# A minibinder against a DUF4412 domain-containing protein from Bacteroidota

Target sequence: MKNVFIFILMLLSASTMSYSQQASLTIINKSEREMTTKVMQGTEKKSTLHKTVTIAPKGKELIYFSETGRYFTKTMAVLLSKDTLTLNDTLYSKGTPFEVIADSKRGYSNITMKFIVKESKKPILDGSFPITRKEYDEN

Starting binder, 85 residues: SLEDETQEERARRLGVDIPIDVEQVTVRFDPKDPDRLVYRHRGKLYRMTLPPGVRVRDVNFAELALAIVDGKELYPGAIIEELPQ

Here is the predicted structure of the unmutated complex.
């Protein structure tokens, strides 16, 4: 009987602390393309799918993380021609790996990524790399 | 061969699709000083000291990361120091 009382008090204390912070990724799609982004956990050689999200043209989406780890994105960006119905122009890319901290003692990472499709001669510091459809489709 | 090869031009030369570019900001507590923020932007690490009257616990880190990406000044009077890597 007394053990149940102590257990209930511990549960109440824990719940009030856990809602103040979460690790997150905000993806901003600055392009005219519909983007479907796979957020992968792990390395390119050994990874699992964390979340798939579709971001409308000029749209924004939010993804949460519950586990500290190394992550990377793979993105498919499709230009849908509503006026012609003749062609989907599709791009595939892989993002640079990033660390997420999701730990009540170490803290929580909050990440914003702005995705752009443009011709640019300037170097891209955070980078992405073109990939094939096969590489996008692989887990 | 070219000095000014774009990512698009490189992708075309290599026979892959036009690349998608990403600009990223990550915000966290400073592990050495919980009253300050640390963020990474364009490959560089920064420490932000908030202006008087703004506490770290009241900062929405996701909103701050978004403001930094957009080049907006969310906390006028904040001190920003580039940290060694």
């Amino acid at each position: 009987m007394k053990n149940v009382f102590i257990f209930i008090l511990m549960l109440l204390s824990a719940s009030t602390m856990s809602y103040s912070q979460q690790a997150s990724l905000t993806i901003i799609n600055k392009s005219e393309r519909e983007m479907t982004t796979k957020v992968m956990q792990g390395t390119e050689k050994k990874s699992t799918l964390h979340k798939t999200v579709t971001i409308a043209p000029k749209g924004k989406e939010l993804i949460y993380f519950s586990e500290t780890g190394r992550y990377f994105t793979k993105t498919m960006a499709v230009l849908l021609s509503k006026d012609t119905l003749t062609l989907n122009d599709t791009l595939y890319s892989k993002g640079t790996p990033f660390e997420v901290i999701a730990d009540s003692k170490r803290g929580y990472s909050n990440i914003t990524m702005k995705f752009i499709v443009k011709e640019s001669k300037k170097p891209i510091l955070d980078g992405s790399f073109p990939i094939t459809r096969k590489e996008y489709d692989e887990n | 061969s070219l000095e000014d090869e774009t990512q698009e031009e490189r992708a075309r030369r290599l026979g892959v699709d036009i690349p998608i570019d990403v600009e990223q900001v990550t915000v966290r507590f400073d592990p050495k000083d919980p009253d300050r923020l640390v963020y990474r932007h364009r490959g560089k690490l920064y420490r932000m000291t908030l202006p008087p009257g703004v506490r770290v616990r009241d900062v929405n880190f996701a909103e701050l990361a978004l403001a930094i990406v957009d080049g907006k000044e969310l906390y006028p009077g904040a001190i920003i120091e580039e940290l060694p890597q």

The site centred on the target strand from Asn110 to Ile116, which paired with the binder's first strand through backbone hydrogen bonds. At one end, binder Ile20 lay against target Thr75, Ala77, Leu91, Ser93 and Phe115. The binder's first helix reached target Ile124 and Ser128, and its second helix reached target Ile28, Asn110 and Lys114. All structures and binding outcomes here were computed, not measured.

## The paired strand and its approach

With E8N+V16W in place, predicted binding fell relative to the starting design. Binder Val16 had rested against target Pro130, whereas Trp16 found no lasting partner. Binder Asn8 touched Pro130 instead, but binder Gln7 lost its hold on target Ile124 and Ser128. Both changes were dropped.

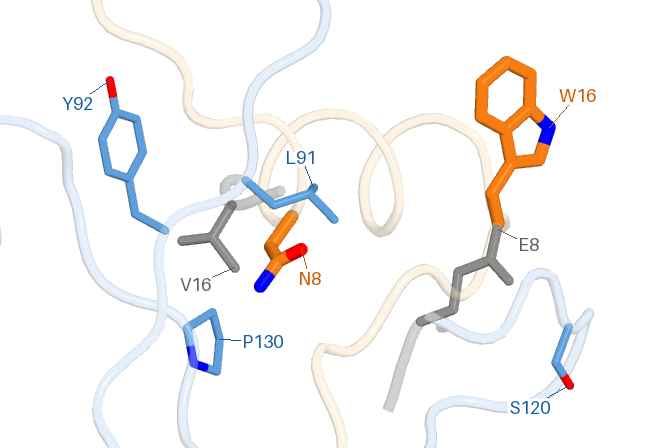
E8N+V16W near target Leu91, Tyr92, Ser120 and Pro130, with old side chains gray, new ones orange and target residues blue. Throughout, dashed lines are the polar contacts of just the one model drawn; the discussion ignores those that don't recur across predictions.

E23L+F61W on the binder sent predicted binding far below that of the best design so far. Binder Glu23 had made backbone bonding and a salt bridge with target Lys114, and binder Phe61 had touched target Asn110. The altered binder could not be placed reliably, so no new contacts explained the loss.

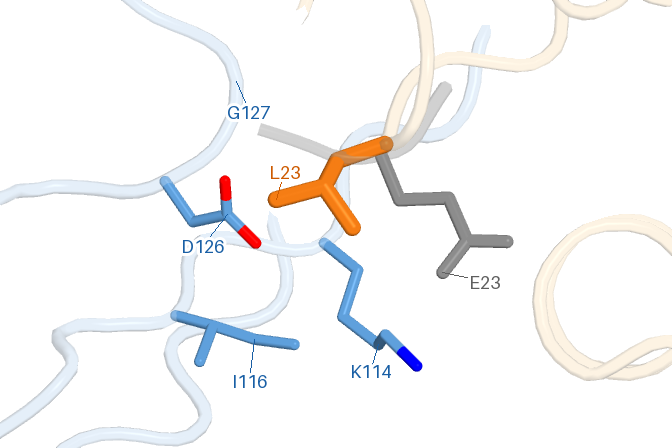
E23L with target Lys114, Ile116, Asp126 and Gly127.

The predicted verdict on I18R was improved binding, and the change was kept. Binder Ile18 had leaned on target Leu91, while Arg18 formed a salt bridge with target Glu119. The attraction of opposite charges apparently outweighed any repulsion from nearby target Arg33.

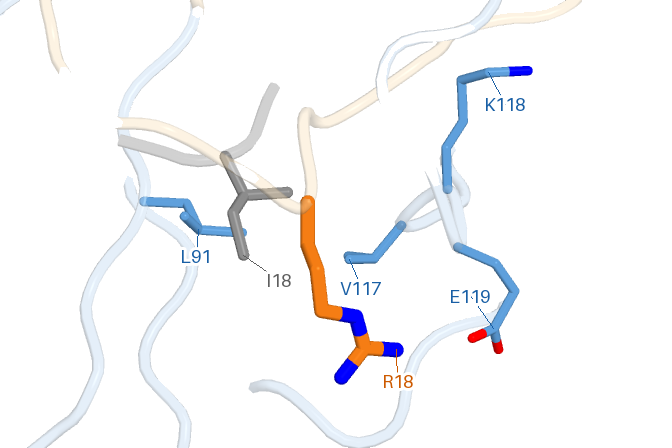
I18R with target Leu91, Val117, Lys118 and Glu119.

Modelling suggested that V22N+A62Q strengthened the interface, and both changes joined Arg18. Binder Val22 had contacted target Met113 and Phe115; Asn22 kept Phe115, reached Gly127 and hydrogen-bonded to Ser128. Binder Gln62 extended beyond the small alanine to bond with target Ser24 and touch Leu62 and Asn110. Either amide could have helped, since both found hydroxyl partners. The gain came despite the loss of binder Glu23's salt bridge.

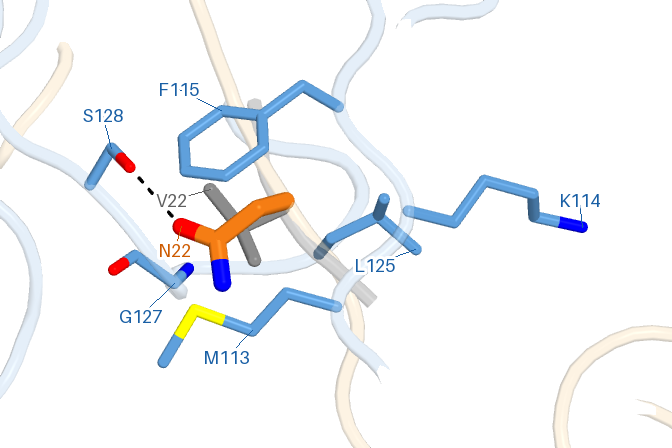
V22N with target Met113, Phe115, Gly127 and Ser128.

The predicted consequence of D17Y was weaker binding. Binder Asp17 had only grazed target Ser120. Tyr17 made backbone bonding with target Ile116 and touched Lys118 and Asp126, but the binder sat differently, so these contacts probably replaced a better arrangement.

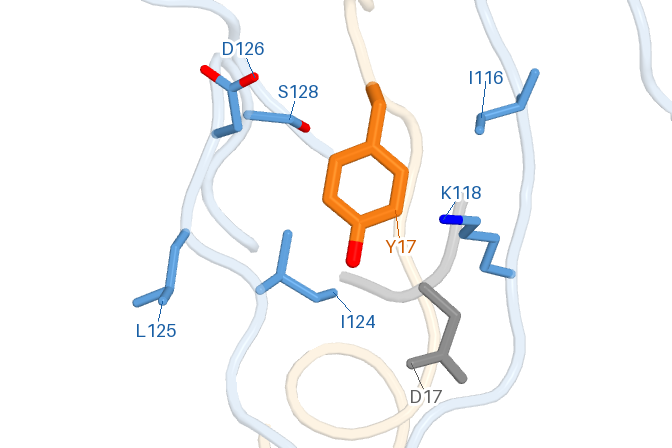
D17Y with target Ile116, Lys118 and Asp126.

## Along the strand and the flanking helices

With D30W in place, predicted binding rose, and the change was carried forward. Binder Asp30 had lacked a consistent partner. Trp30 lay against target Arg106 and Gly107 and hydrogen-bonded to the backbone of Lys105 and Arg106, while binder Arg28 gained target Gly107 and Tyr108. The broad indole ring plausibly secured this end of the strand.

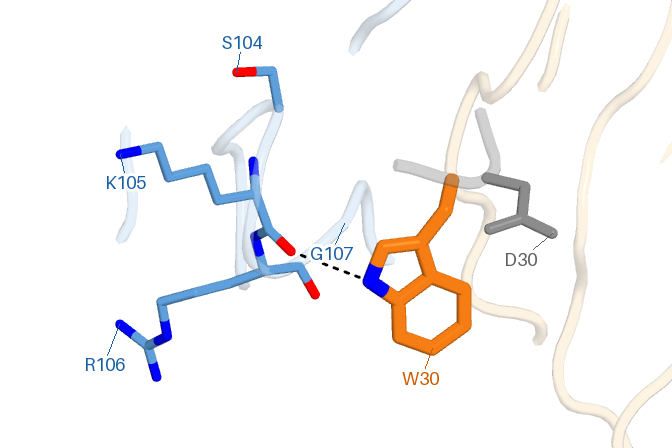
D30W with target Lys105, Arg106 and Gly107.

P31E+F61M left predicted binding far below that of the best design so far. Binder Pro31 and Phe61 had both rested on target Tyr108, with Phe61 also touching target Gln21 and bonding to the Ser20 backbone. Glu31 turned to target Gln21 and Met61 to target Asn110. Uncovering Tyr108 may have contributed, though neither change could be blamed alone.

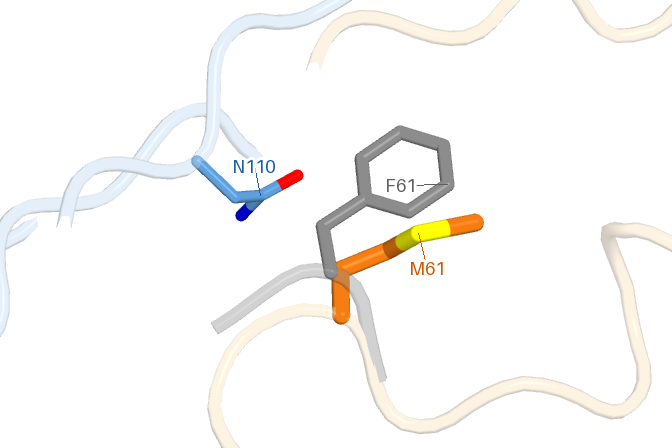
F61M with target Asn110.

For V27I, the predicted verdict was steady binding, and valine stayed. Either binder residue bonded to target Asn110 through the backbone, which probably explained why an extra carbon mattered little. Binder Thr26 and Arg28 lost target Ser109 and Tyr108, respectively, at no evident net cost.

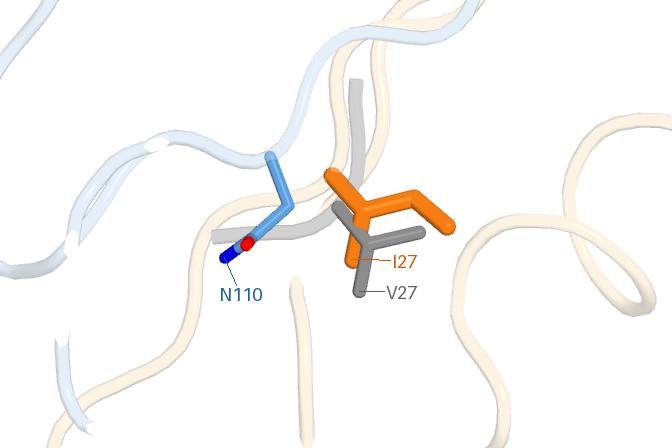
V27I with target Asn110.

In the model, N22I+F29L greatly weakened the interface. Binder Ile22 gave up asparagine's contact with target Gly127 and entered the patch around target Ala77, Leu91 and Phe115, previously occupied by binder Ile20. Binder Leu29 lost phenylalanine's backbone bond to target Tyr108 and only brushed Asn110. The binder had shifted, perhaps with its strand out of register.

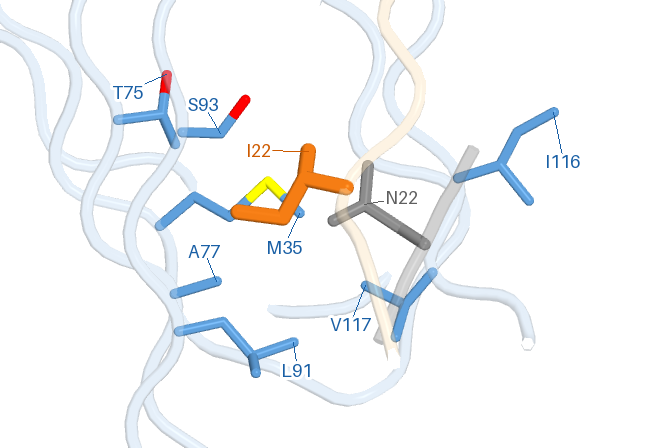
N22I with target Met35, Thr75, Ala77, Leu91 and Ser93.

E5S brought a large loss of predicted binding. Binder Glu5 had merely skimmed target Phe129, and Ser5 had no regular contact. Binder Arg28 lost target Gly107 and Tyr108 and lay near the like-charged target Arg106, but the contacts did not explain so large an effect from this distant change.

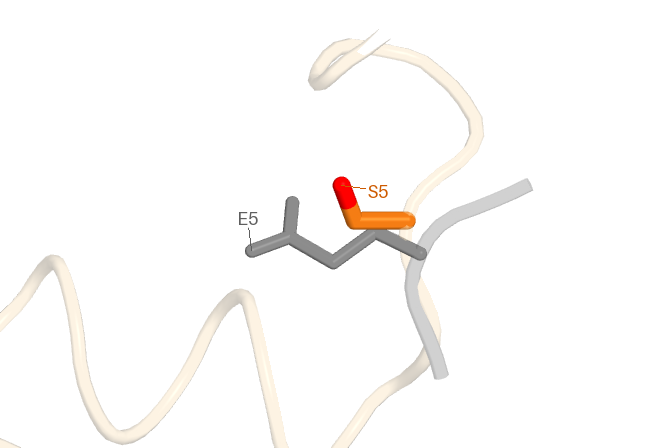
E5S, with no target residue close enough to be drawn.

With F61L in place, predicted binding fell. Binder Leu61 touched target Asn110 instead of Ser20, Gln21 and Tyr108, and neighbouring binder Gln62 lost target Ser24 and Leu62. This single change suggested that phenylalanine's flat ring seated the second helix better than a branched aliphatic group did.

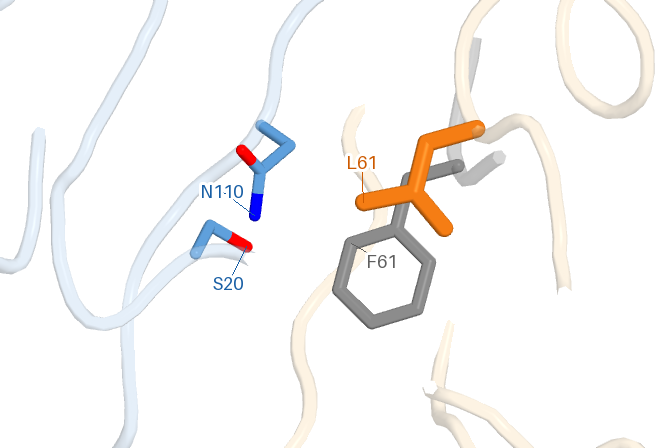
F61L with target Ser20 and Asn110.

## The hydrophobic patch and the edges of the site

I20V on the binder lowered predicted binding relative to the best design so far. Val20 retained target Leu91 and Ser93 and gained a backbone hydrogen bond to Ser128, but lost Ala77, Tyr92 and Phe115. The shorter side chain probably left this largely hydrophobic patch underfilled.

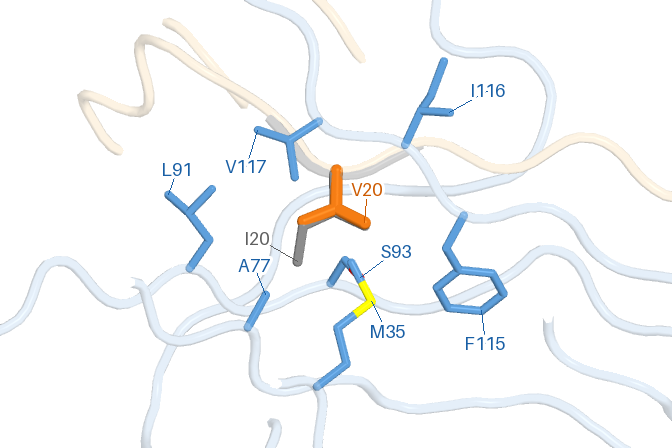
I20V with target Ala77, Leu91, Ser93 and Phe115.

The predicted verdict on R18W+N60T was much worse binding. Binder Trp18 touched target Asn88 and Glu119 but could not replace arginine's salt bridge, and binder Arg10 lost target Phe129 and Pro130. Binder Thr60 lacked asparagine's faint contact with target Ser20 and Tyr64. The missing charge was a plausible cause, though it was not isolated here.

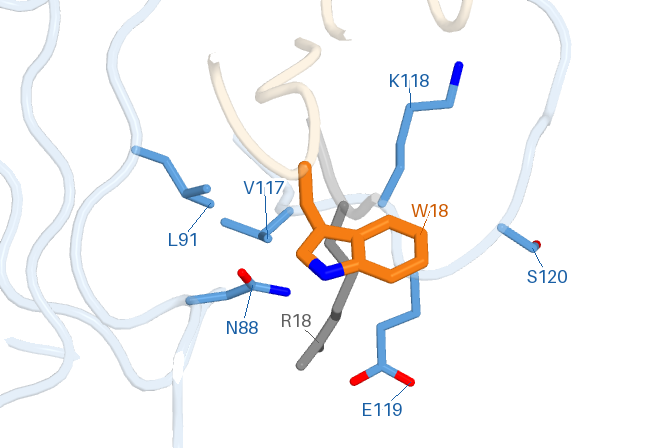
R18W with target Asn88, Val117 and Glu119.

Modelling indicated that R28Y severely weakened the interface. Binder Arg28 had run along target Ile101, Gly107 and Tyr108 and bonded to the Arg106 backbone. Tyr28 reached only Ile101 and Ser109, and binder Trp30 lost its bond to target Lys105. A rigid ring apparently could not reproduce arginine's flexible reach and hydrogen bonding.

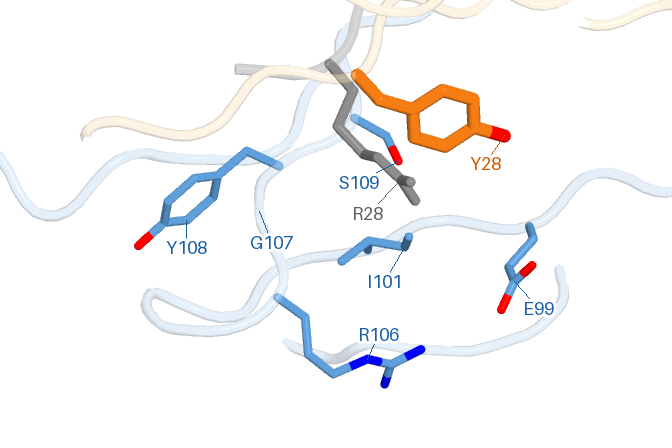
R28Y with target Ile101, Arg106, Gly107, Tyr108 and Ser109.

The computed consequence of L66R was weakened binding. Binder Leu66 had lightly touched target Ile28, Lys60 and Thr112. Arg66 brought a positive charge close to Lys60, making repulsion a likely cause; binder Ile20 also lost target Phe115.

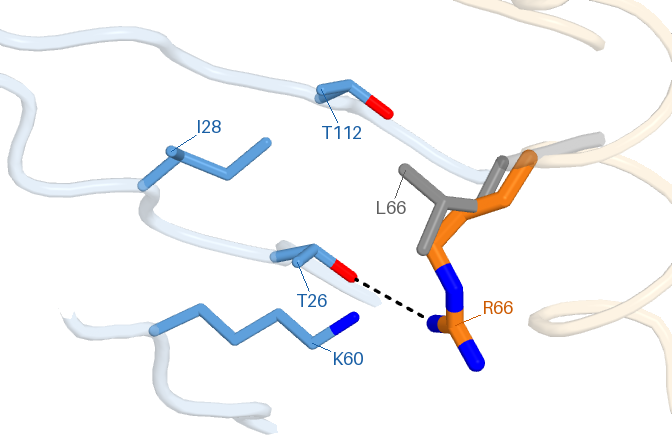
L66R with target Thr26, Ile28, Lys60 and Thr112.

With R18I in place, predicted binding fell sharply. Restoring the original binder residue exchanged target Val117 and the Glu119 salt bridge for a contact with Pro130. Binder Gln7 and Arg10 also lost hydrogen bonds to target Ser128 and Pro130, suggesting that Arg18 helped position the first helix.

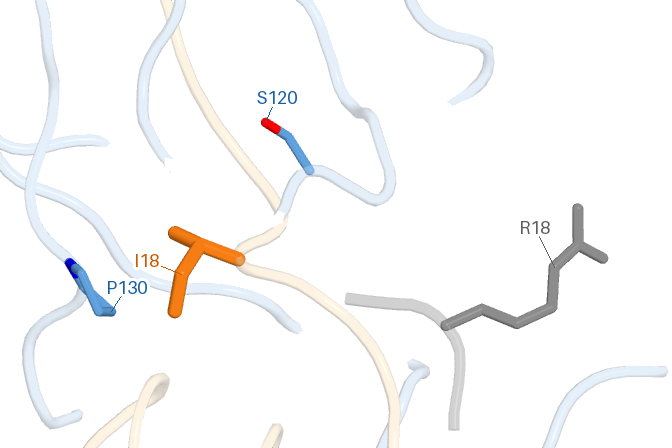
R18I with target Ser120 and Pro130.

## Around the second helix

F29I+F61W put predicted binding far below that of the best design so far. Binder Ile29 kept the backbone bond to target Tyr108 but lost phenylalanine's contact with Asn110. Binder Trp61, like methionine and leucine before it, contacted target Asn110 in place of Ser20, Gln21 and Tyr108. An aromatic ring alone did not preserve that arrangement, though the two changes' effects could not be separated.

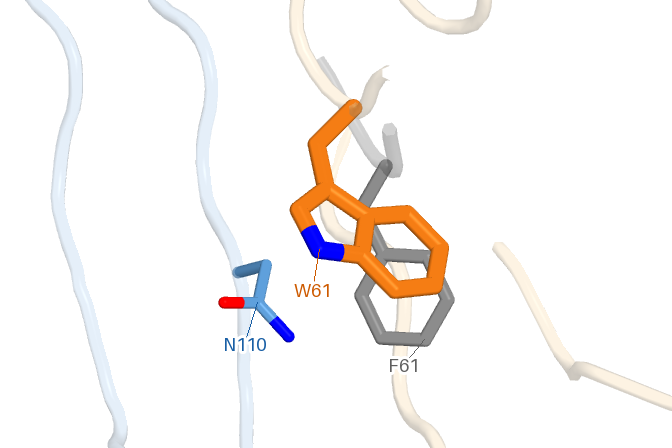
F61W with target Asn110.

The predicted verdict on N60D+Q62A was steady binding, and neither change was adopted. Binder Asp60 lost asparagine's marginal contacts. Binder Ala62 touched target Thr26 without glutamine's hydrogen bond to it, while binder Phe61 and Ala65 gained target Asn110 and Thr112, respectively. Gln62 therefore seemed dispensable in this setting.

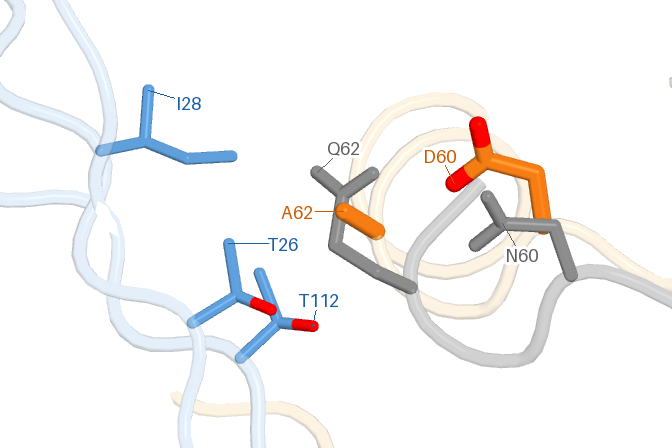
N60D+Q62A with target Thr26, Ile28 and Thr112.

## The whole interface

The best design overall carried I18R+V22N+D30W+A62Q. It had a confidently modelled interface and was predicted to bind far better than the starting design.

Final binder: SLEDETQEERARRLGVDRPIDNEQVTVRFWPKDPDRLVYRHRGKLYRMTLPPGVRVRDVNFQELALAIVDGKELYPGAIIEELPQ

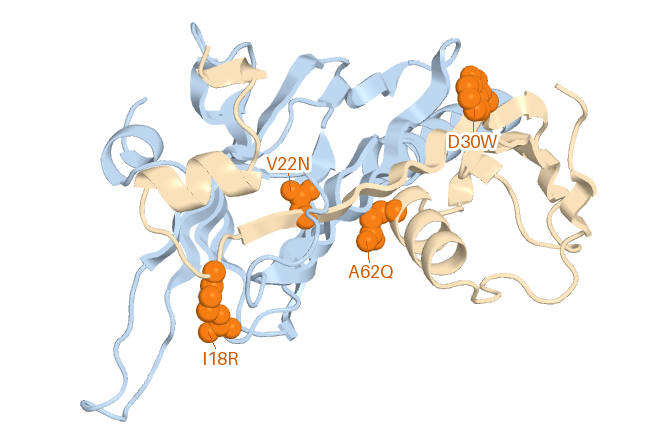
The final complex, with the target pale blue, the binder pale orange and side chains that differ from the start as orange spheres.

The predictions favored a binder strand paired with target Tyr108 through Ile116 and secured at both ends. At one end, they favored arginine at binder position 18 for target Glu119, and isoleucine at 20 to fill the patch around target Ala77, Leu91 and Phe115. At the other, they favored a long hydrogen-bond donor, arginine, at binder position 28 and a broad ring, tryptophan, at 30, against target Arg106 and Gly107. Phenylalanine was preferred at binder position 61, beside target Gln21 and Tyr108.

Support for binder Asn22 and Phe29 came only from paired changes, while binder position 27 and probably 62 allowed some latitude. The predictions argued against a shorter side chain at binder position 20, a positive charge facing target Lys60, tyrosine at binder position 17 or 28, and serine in place of binder Glu5, although that loss went unexplained. New hydrophobic contacts were not favored where they came with a shift of the whole binder.